The starting design is a 126-residue nanobody, and the model cannot say with confidence where it sits on its target. That target is a Terrabacteria group protein, possibly a single domain, from the family of thermophilic glucose-6-phosphate isomerases and related metalloenzymes.

Target sequence: MENRLFKLSQVAQGDDKEAKKTVVYTSDSTTAAVWVVKPNQFIPTHKHTTSDDLWICIQGTGVVYPEKDKEVPFTKGDMLLSTKDAQHGLKNTGNEDIILVSVIAPFPSDFVGLE

Starting nanobody: EVQLVESGGGVVQPGGSLRLSCAASGFTFSDYHMYWYRQAAGIERELIASISARGRAIYVDSVKGRFTISRDNSENTMYLQMNSLRAEDTGLYYCAKFEEPAGRIYQVGQGFKDVWGQGTLVTVSS

Predicted structure:
């Protein structure tokens, strides 16, 4: 029987040197991951050429970069939709770890860095 | 050992066709999404097409309508049919596998690796 229930607390794991992405699952059409971003860490600004990336913040507070030179607050309970070619990045400006869920659809997808 | 081996590249005139193959071994091929990338001289590798484990194809705009990606899970092989080839299609074509099988959770240090083939060269010249 295929496991379909995932406990994000068992998946979420940070790294002292840089923001860490941990894949939760990959299906035929989507993939989901958990990012742990410690204070002062960041997710590099990037885009996807064929997919949407949906970020859901479940812990912490920081800023996201939906456009060049634009910072927008991003905190627990917020959702950021980055459609194809839309840039997105994040910096943890708070005092606790940011934990966010990323869902990419359709999957497979690519990664194009914009820094 | 996980391996991907591309074949089928060659020299072709503009408007011509080629069929590339990617033979996979060392993993459960039917559980994985698969990818075709290409790399022209002096440029980073770019995604051109991908195919889900169950055969759903995704293309970048520059190859839609000209290229068809397919897979045969019983033969552990992915294909790229390239029609109406243009000079800008010249490059080294790689197949790749990047993600974990569906439904898996993994931890740092137990990870699966991105796997690339060695590439097959496609040259489109008059």
């Amino acid at each position: 029987m295929e496991n379909r229930l995932f406990k994000l607390s068992q998946v979420a794991q940070g790294d002292d040197k840089e923001a860490k992405k941990t894949v939760v699952y990959t299906s035929d059409s989507t993939t989901a991951a958990v990012w742990v971003v410690k204070p002062n860490q960041f997710i590099p600004t990037h885009k996807h050429t064929t997919s949407d990336d949906l970020w859901i913040c479940i812990q912490g507070t920081g800023v996201v970069y939906p456009e060049k030179d634009k910072e927008v607050p991003f905190t627990k309970g917020d959702m950021l939709l980055s459609t194809k070619d839309a840039q997105h990045g994040l910096k943890n400006t708070g005092n606790e770890d940011i934990i966010l869920v990323s869902v990419i659809a359709p999957f497979p997808s690519d990664f194009v860095g914009l820094e | 050992e996980v391996q991907l081996v591309e074949s089928g590249g060659g020299v072709v005139q503009p408007g011509g066709s080629l069929r590339l193959s990617c033979a996979a071994s060392g993993f459960t091929f039917s559980d994985y999404h698969m990818y075709w990338y290409r790399q022209a001289a002096g440029i980073e590798r770019e995604l051109i097409a991908s195919i889900s484990a169950r055969g759903r194809a995704i293309y970048v705009d520059s190859v839609k309508g000209r290229f068809t990606i397919s897979r045969d899970n019983s033969e552990n092989t992915m294909y790229l049919q390239m029609n109406s080839l243009r000079a800008e299609d010249t490059g080294l074509y790689y197949c790749a596998k990047f993600e974990e099988p569906a439904g898996r959770i993994y931890q740092v240090g137990q990870g699966f690796k991105d796997v690339w083939g060695q590439g097959t060269l496609v040259t489109v010249s008059s």

Every structure and outcome here is computed, with nothing measured in a lab. Numbering runs sequentially along each chain and follows no antibody scheme. Each trial changes the best design so far, called the reference, and is compared with it.

Trial 1 changes Arg54 to Lys in CDR2, and the predicted grip on the target neither tightens nor loosens. Lys54 rests against target Asp28 and hydrogen bonds to it through the backbone, which needs no particular side chain. The swap also preserves the positive charge. The starting design remains the reference.

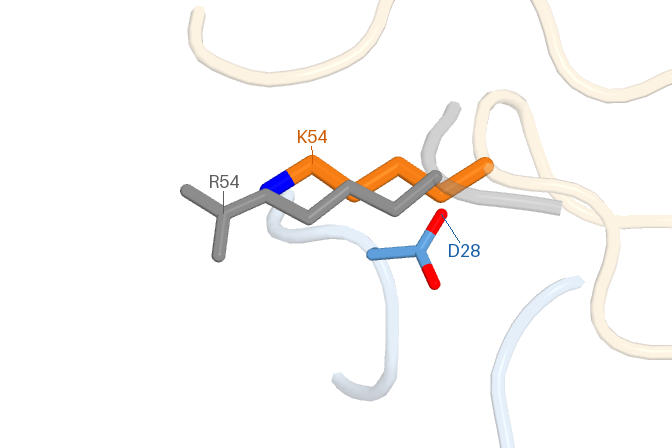
Arg54 to Lys beside target Asp28, with the old side chain in gray, the new one in orange and the target in blue. These views use one predicted model apiece and draw its polar contacts as dashes; the description keeps to bonds found in a majority of the models.

Should the binder carry Arg54 to Gly and Ile58 to Thr, as in trial 2, its affinity is expected to fall. Both changes shrink CDR2 side chains, but with no reliable placement before or after, contacts cannot explain the loss.

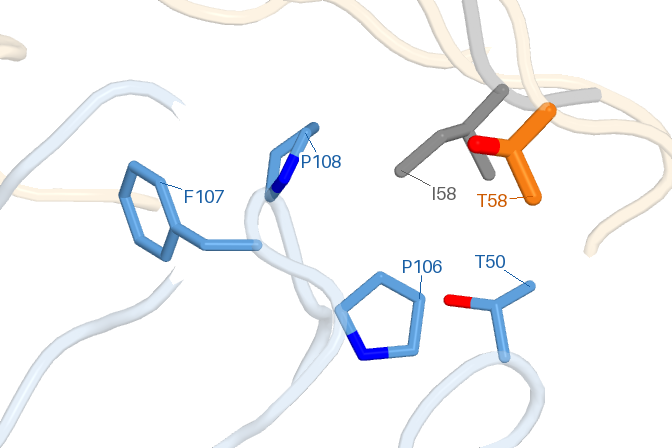
Ile58 to Thr, with target Thr50, Pro106, Phe107 and Pro108.

After trial 3 changes His33 to Asn in CDR1, the predicted affinity is lower. A small amide offers less packing surface than a ring, although the binder's position is too uncertain to confirm that as the cause.

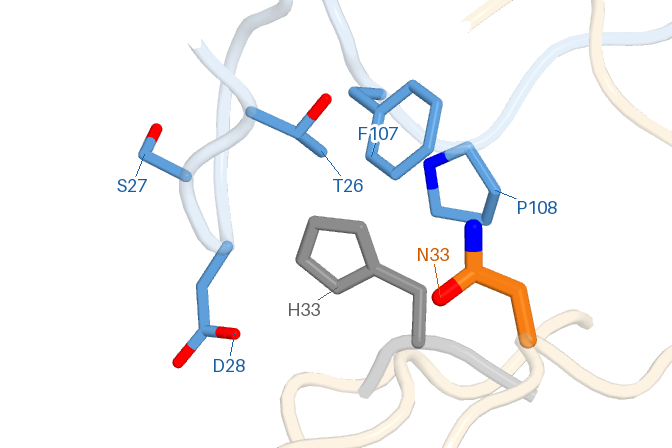
His33 to Asn, with target Ser27, Asp28, Phe107 and Pro108.

As for trial 4, Glu99 to Val in CDR3, the binder ends up binding worse in the model. A negative charge gives way to a branched hydrophobic group, and there is still no dependable interface to interpret.

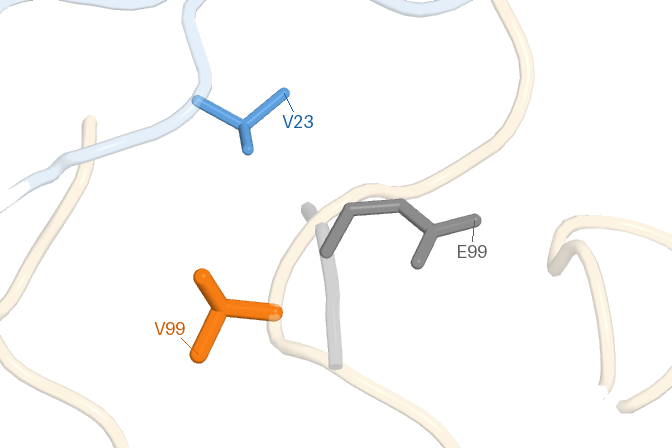
Glu99 to Val near target Val23, with the old binder laid onto the new pose.

Consider trial 5, which combines His33 to Asn, Pro101 to Tyr and Gly103 to Ile, and is predicted to worsen binding. Replacing proline and glycine could reshape CDR3, but the placement stays unresolved, and the His33 change was already unfavorable alone.

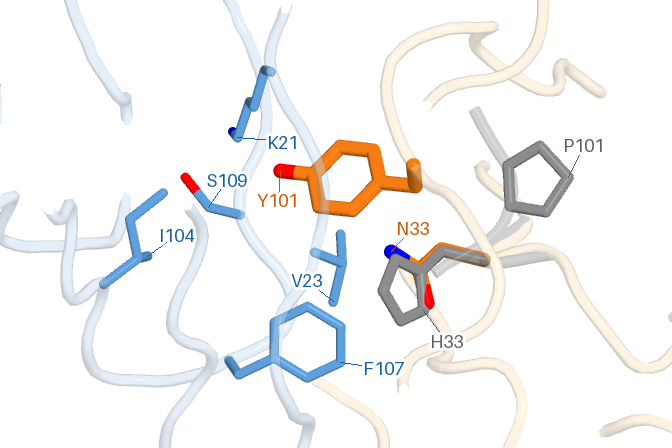
His33 to Asn and Pro101 to Tyr, with target Lys21, Val23, Ile104, Phe107 and Ser109, and the old binder overlaid on the new pose.

With Val108 to Gln and Gly109 to Thr in trial 6, the modelled grip stays about the same. Neither new CDR3 residue keeps in steady touch with the target, so their polar groups have no evident partner there. The reference is unchanged.

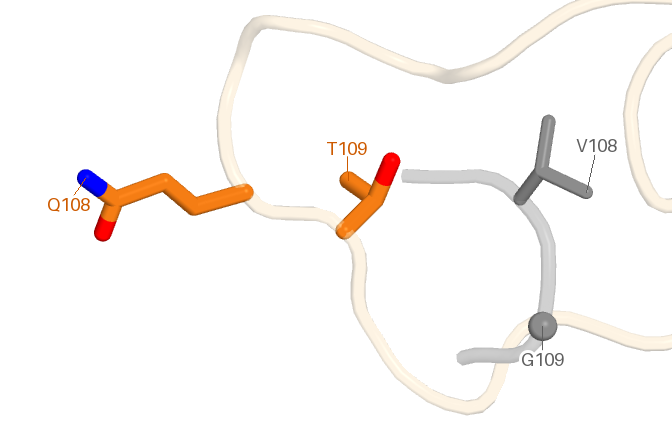
Val108 to Gln and Gly109 to Thr, with the old binder overlaid on the new pose and no target residue close enough to draw.

Should the binder carry trial 7's Ile51 to Asp, its computed affinity falls. This CDR2 position usually faces a nanobody's core, where a charge would be costly. That is only an inference, since the model again finds no convincing way to seat the binder.

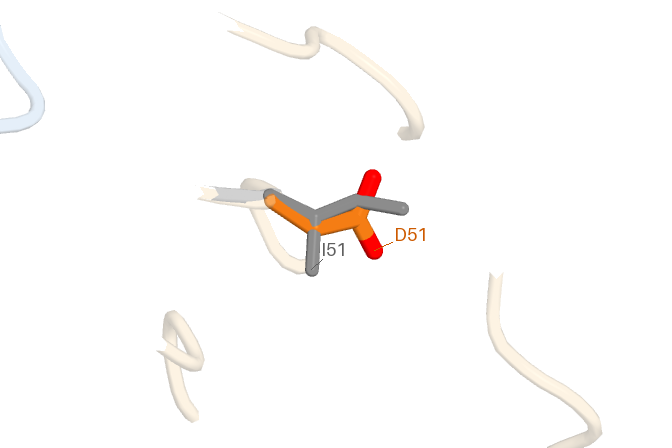
Ile51 to Asp, with the old binder overlaid on the new pose and no target residue within drawing range.

After trial 8 changes Ala102 to Val and Gln107 to Tyr, the predicted affinity is higher. Where the reference had no settled position, CDR3 now lies against the target, with Val102 on target Ser27 and Tyr107 on target Val11 and Thr22. The added nonpolar surface plausibly helps seat the loop, though neither change can claim the credit alone. Both enter the reference.

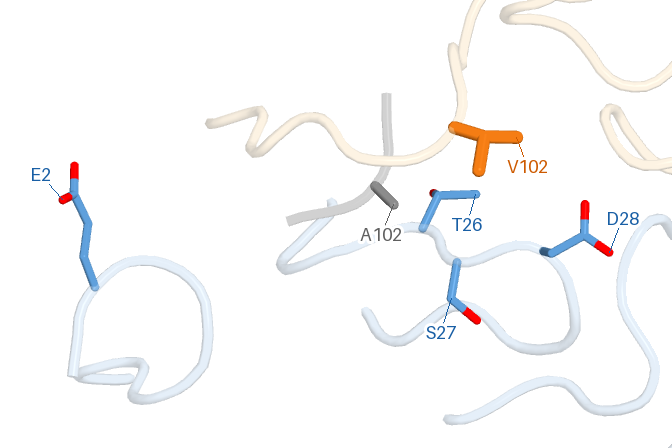
Ala102 to Val, with target Glu2, Thr26, Ser27 and Asp28.

As for trial 9, with Arg54 to Lys, Ile105 to Tyr and Val108 to Gln, the binder is predicted to bind far better. Lys54 keeps arginine's contacts with target Asp28. Ile105 touched only target Phe6, whereas Tyr105 also reaches Asn3 and Tyr25, putting a ring against an aromatic patch. Val108 merely brushed the target strand from Lys20 to Thr22, while Gln108 presses against Lys20 and Thr22 and hydrogen bonds to them.

Elsewhere, binder Ser52 gains contact with target Asp28, and binder Tyr106 with target Phe6 and the backbone of Lys7. The contacts suggest that the CDR3 changes matter most, but the trial does not separate them. All three changes carry forward.

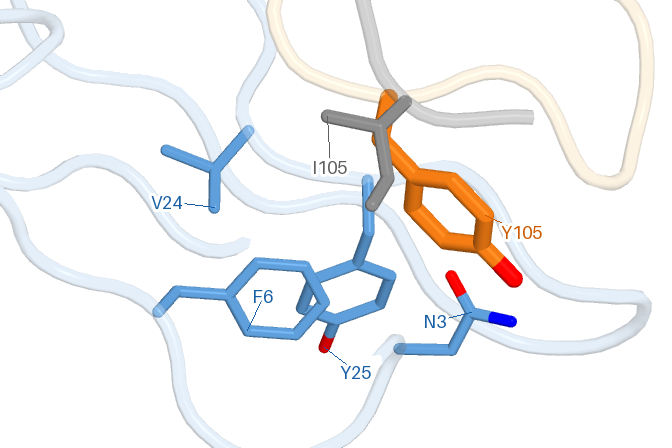
Ile105 to Tyr, with target Asn3, Phe6, Val24 and Tyr25.

Consider Gly109 to Thr in trial 10, which improves predicted binding. Glycine had no lasting contact, and threonine only grazes target Val23, which hardly explains the gain. It may stiffen the loop. If so, the benefit seems to depend on context, because the same change paired with Gln108 made little difference in trial 6. Thr109 joins the reference.

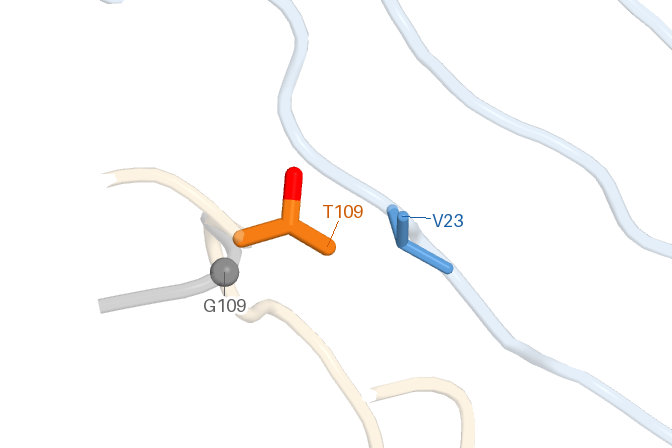
Gly109 to Thr beside target Val23.

Trial 11 changes Arg56 to Leu and Gly103 to His, and the predicted grip loosens sharply. In the reference, Arg56 of CDR2 hydrogen bonds to the target backbone at Asp28 and Phe107 and leans on Ser29, while Gly103 pairs backbone to backbone with target Thr26. The variant can no longer be placed reliably. Leucine cannot donate arginine's hydrogen bonds, and histidine may crowd a close backbone approach, so either could be responsible.

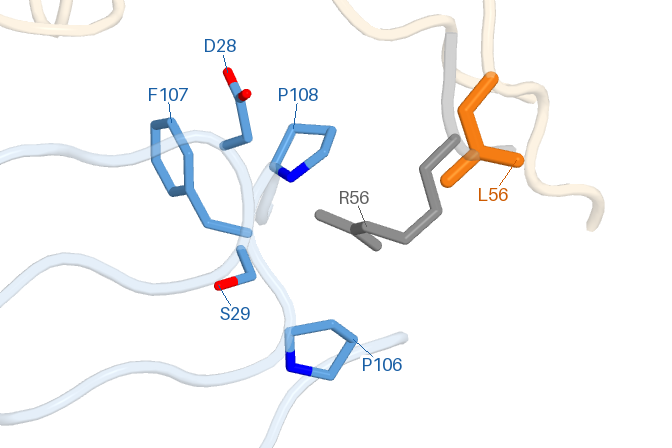
Arg56 to Leu, with target Asp28, Ser29, Pro106, Phe107 and Pro108.

Should the binder carry Tyr107 to Phe, as in trial 12, its affinity is expected to fall steeply. In the current reference, Tyr107 lies against target Val23, pairs with its backbone and hydrogen bonds to target Thr26. Phenylalanine keeps the Val23 contacts but loses the bond to Thr26. Since only the hydroxyl is removed, that small polar group appears to matter a great deal.

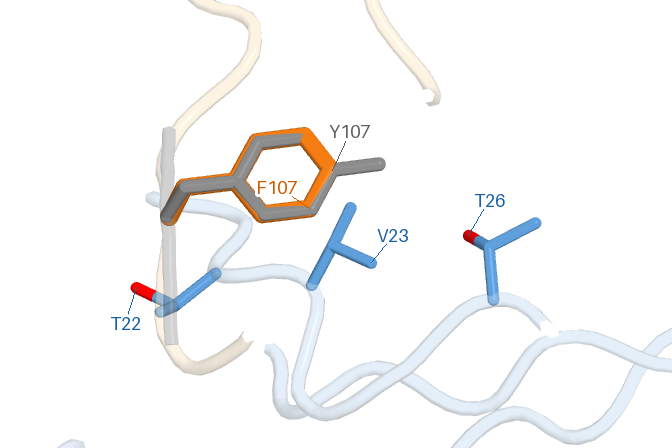
Tyr107 to Phe, with target Thr22, Val23 and Thr26.

After trial 13 applies His33 to Asn to the current reference, the computed affinity is much lower. His33 hydrogen bonds to the backbone of target Ser27 and nestles against Asp28, Phe107 and Pro108, bridging separate target loops. Asn33 retains only Pro108. Binder Ser52 and Ala53 also lose contacts with target Asp28, and a new salt bridge from binder Arg56 to that aspartate does not compensate. The ring probably fills a space that the amide cannot.

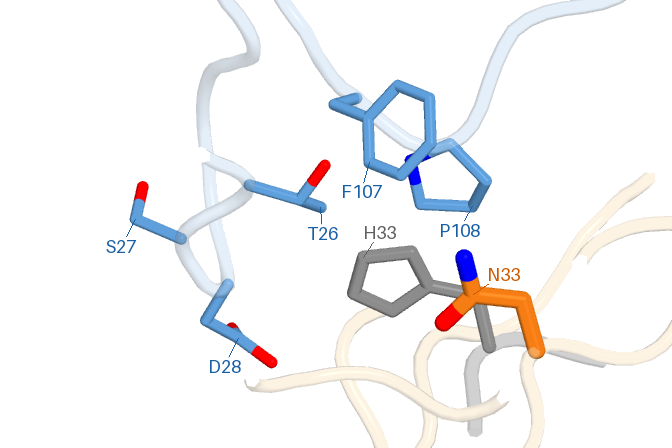
His33 to Asn, with target Thr26, Ser27, Asp28, Phe107 and Pro108.

As for trial 14, Tyr107 to Ile with Gln110 to Tyr, the binder ends up binding far worse in the model. Ile107 preserves the backbone pairing with target Val23 but gives up the packing there and the bond to Thr26. Tyr110 trades glutamine's hydrogen bond to target Glu18 for a glancing touch on Lys21. Binder Ser52 and Glu100 also lose their packing against the target. Both changes remove polar contacts, so both may contribute.

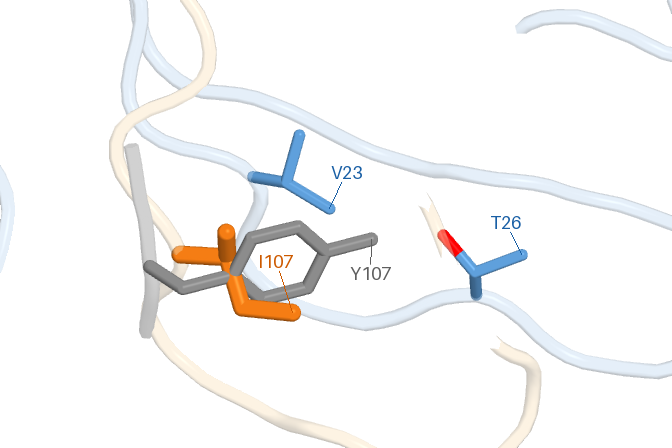
Tyr107 to Ile, with target Val23 and Thr26.

Consider trial 15, Tyr107 to Glu, which greatly worsens predicted binding. Glu107 holds none of tyrosine's contacts, and neighboring Tyr106 loses its hydrogen bonds to target Lys7 and Val23. New contacts from binder Val102 to target Asp28 and from binder Arg104 to target Thr26 suggest that the loop shifts. A charged carboxylate is likely a poor substitute for a ring lying against valine.

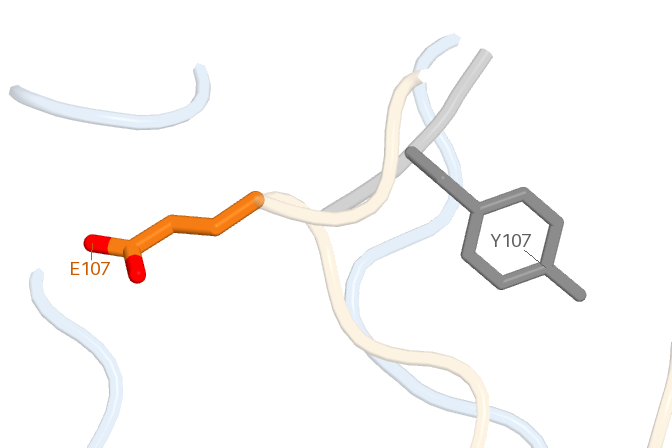
Tyr107 to Glu, with the old binder overlaid on the new pose and no target residue near enough to show.

Trial 16 changes Tyr35 to Leu, Lys54 to Asn and Tyr106 to Ile, and the modelled grip loosens markedly. Tyr35 in CDR1 rested on target Pro108 and bonded to the backbone of Ser109, while leucine only skims Ser109. Tyr106 covered target Phe6, Val11 and Val24 and bonded to the backbone at Lys7, Val23 and Val24, but isoleucine keeps just the Val24 backbone bond. Asn54 adds a hydrogen bond to target Asp28, and packing around target Phe107 and Pro108 rearranges. The lost tyrosines are the likelier cause, although no change is isolated.

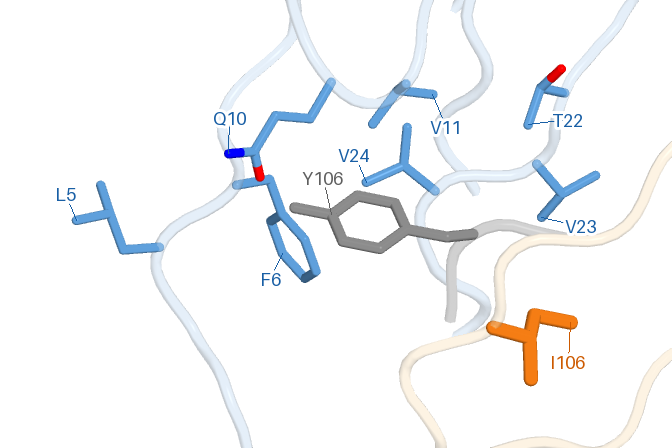
Tyr106 to Ile, with target residues including Phe6, Val11, Val23 and Val24.

The best design overall is the one from trial 10, carrying Arg54 to Lys, Ala102 to Val, Ile105 to Tyr, Gln107 to Tyr, Val108 to Gln and Gly109 to Thr. It is predicted to bind far better than the start, with a confidently modelled interface.

Final nanobody: EVQLVESGGGVVQPGGSLRLSCAASGFTFSDYHMYWYRQAAGIERELIASISAKGRAIYVDSVKGRFTISRDNSENTMYLQMNSLRAEDTGLYYCAKFEEPVGRYYYQTQGFKDVWGQGTLVTVSS

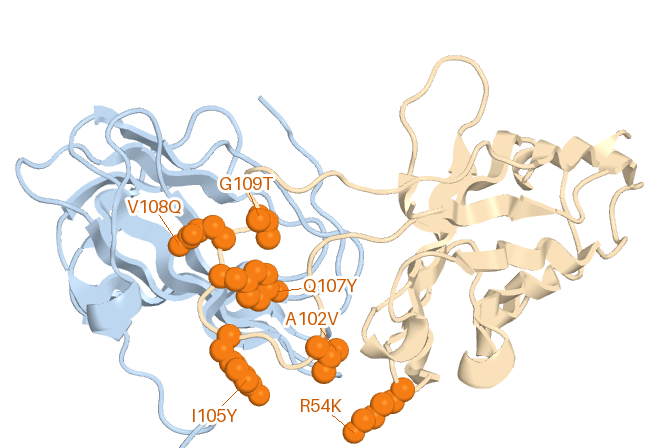
The final complex, with the target in pale blue, the binder in pale orange and the side chains that differ from the start as orange spheres.

Against this target, the predictions favor a CDR3 that pairs its backbone with the target strand from Val23 to Thr26, using binder positions 103, 106 and 107. They favor tyrosines at 105 and 106 to cover the patch around target Phe6. The clearest preference is for tyrosine at 107, whose ring meets target Val23 while its hydroxyl appears to reach Thr26. Glutamines at 108 and 110 suit target Thr22 and Glu18, and valine at 102 fits against target Ser27, though these were tested only alongside other changes. Threonine at 109 helps once the loop is seated.

Outside CDR3, the predictions favor histidine at 33 between the target's Asp28 and Pro108 loops. Binder Tyr35 and Arg56 support it by hydrogen bonding to the target backbone, while position 54 accepts lysine or arginine. The changes to avoid are shrinking His33, replacing Tyr107 even with phenylalanine, and putting aspartate at 51. The combined changes also warn against adding bulk at Gly103 or swapping hydrogen-bonding interface side chains for purely hydrophobic ones.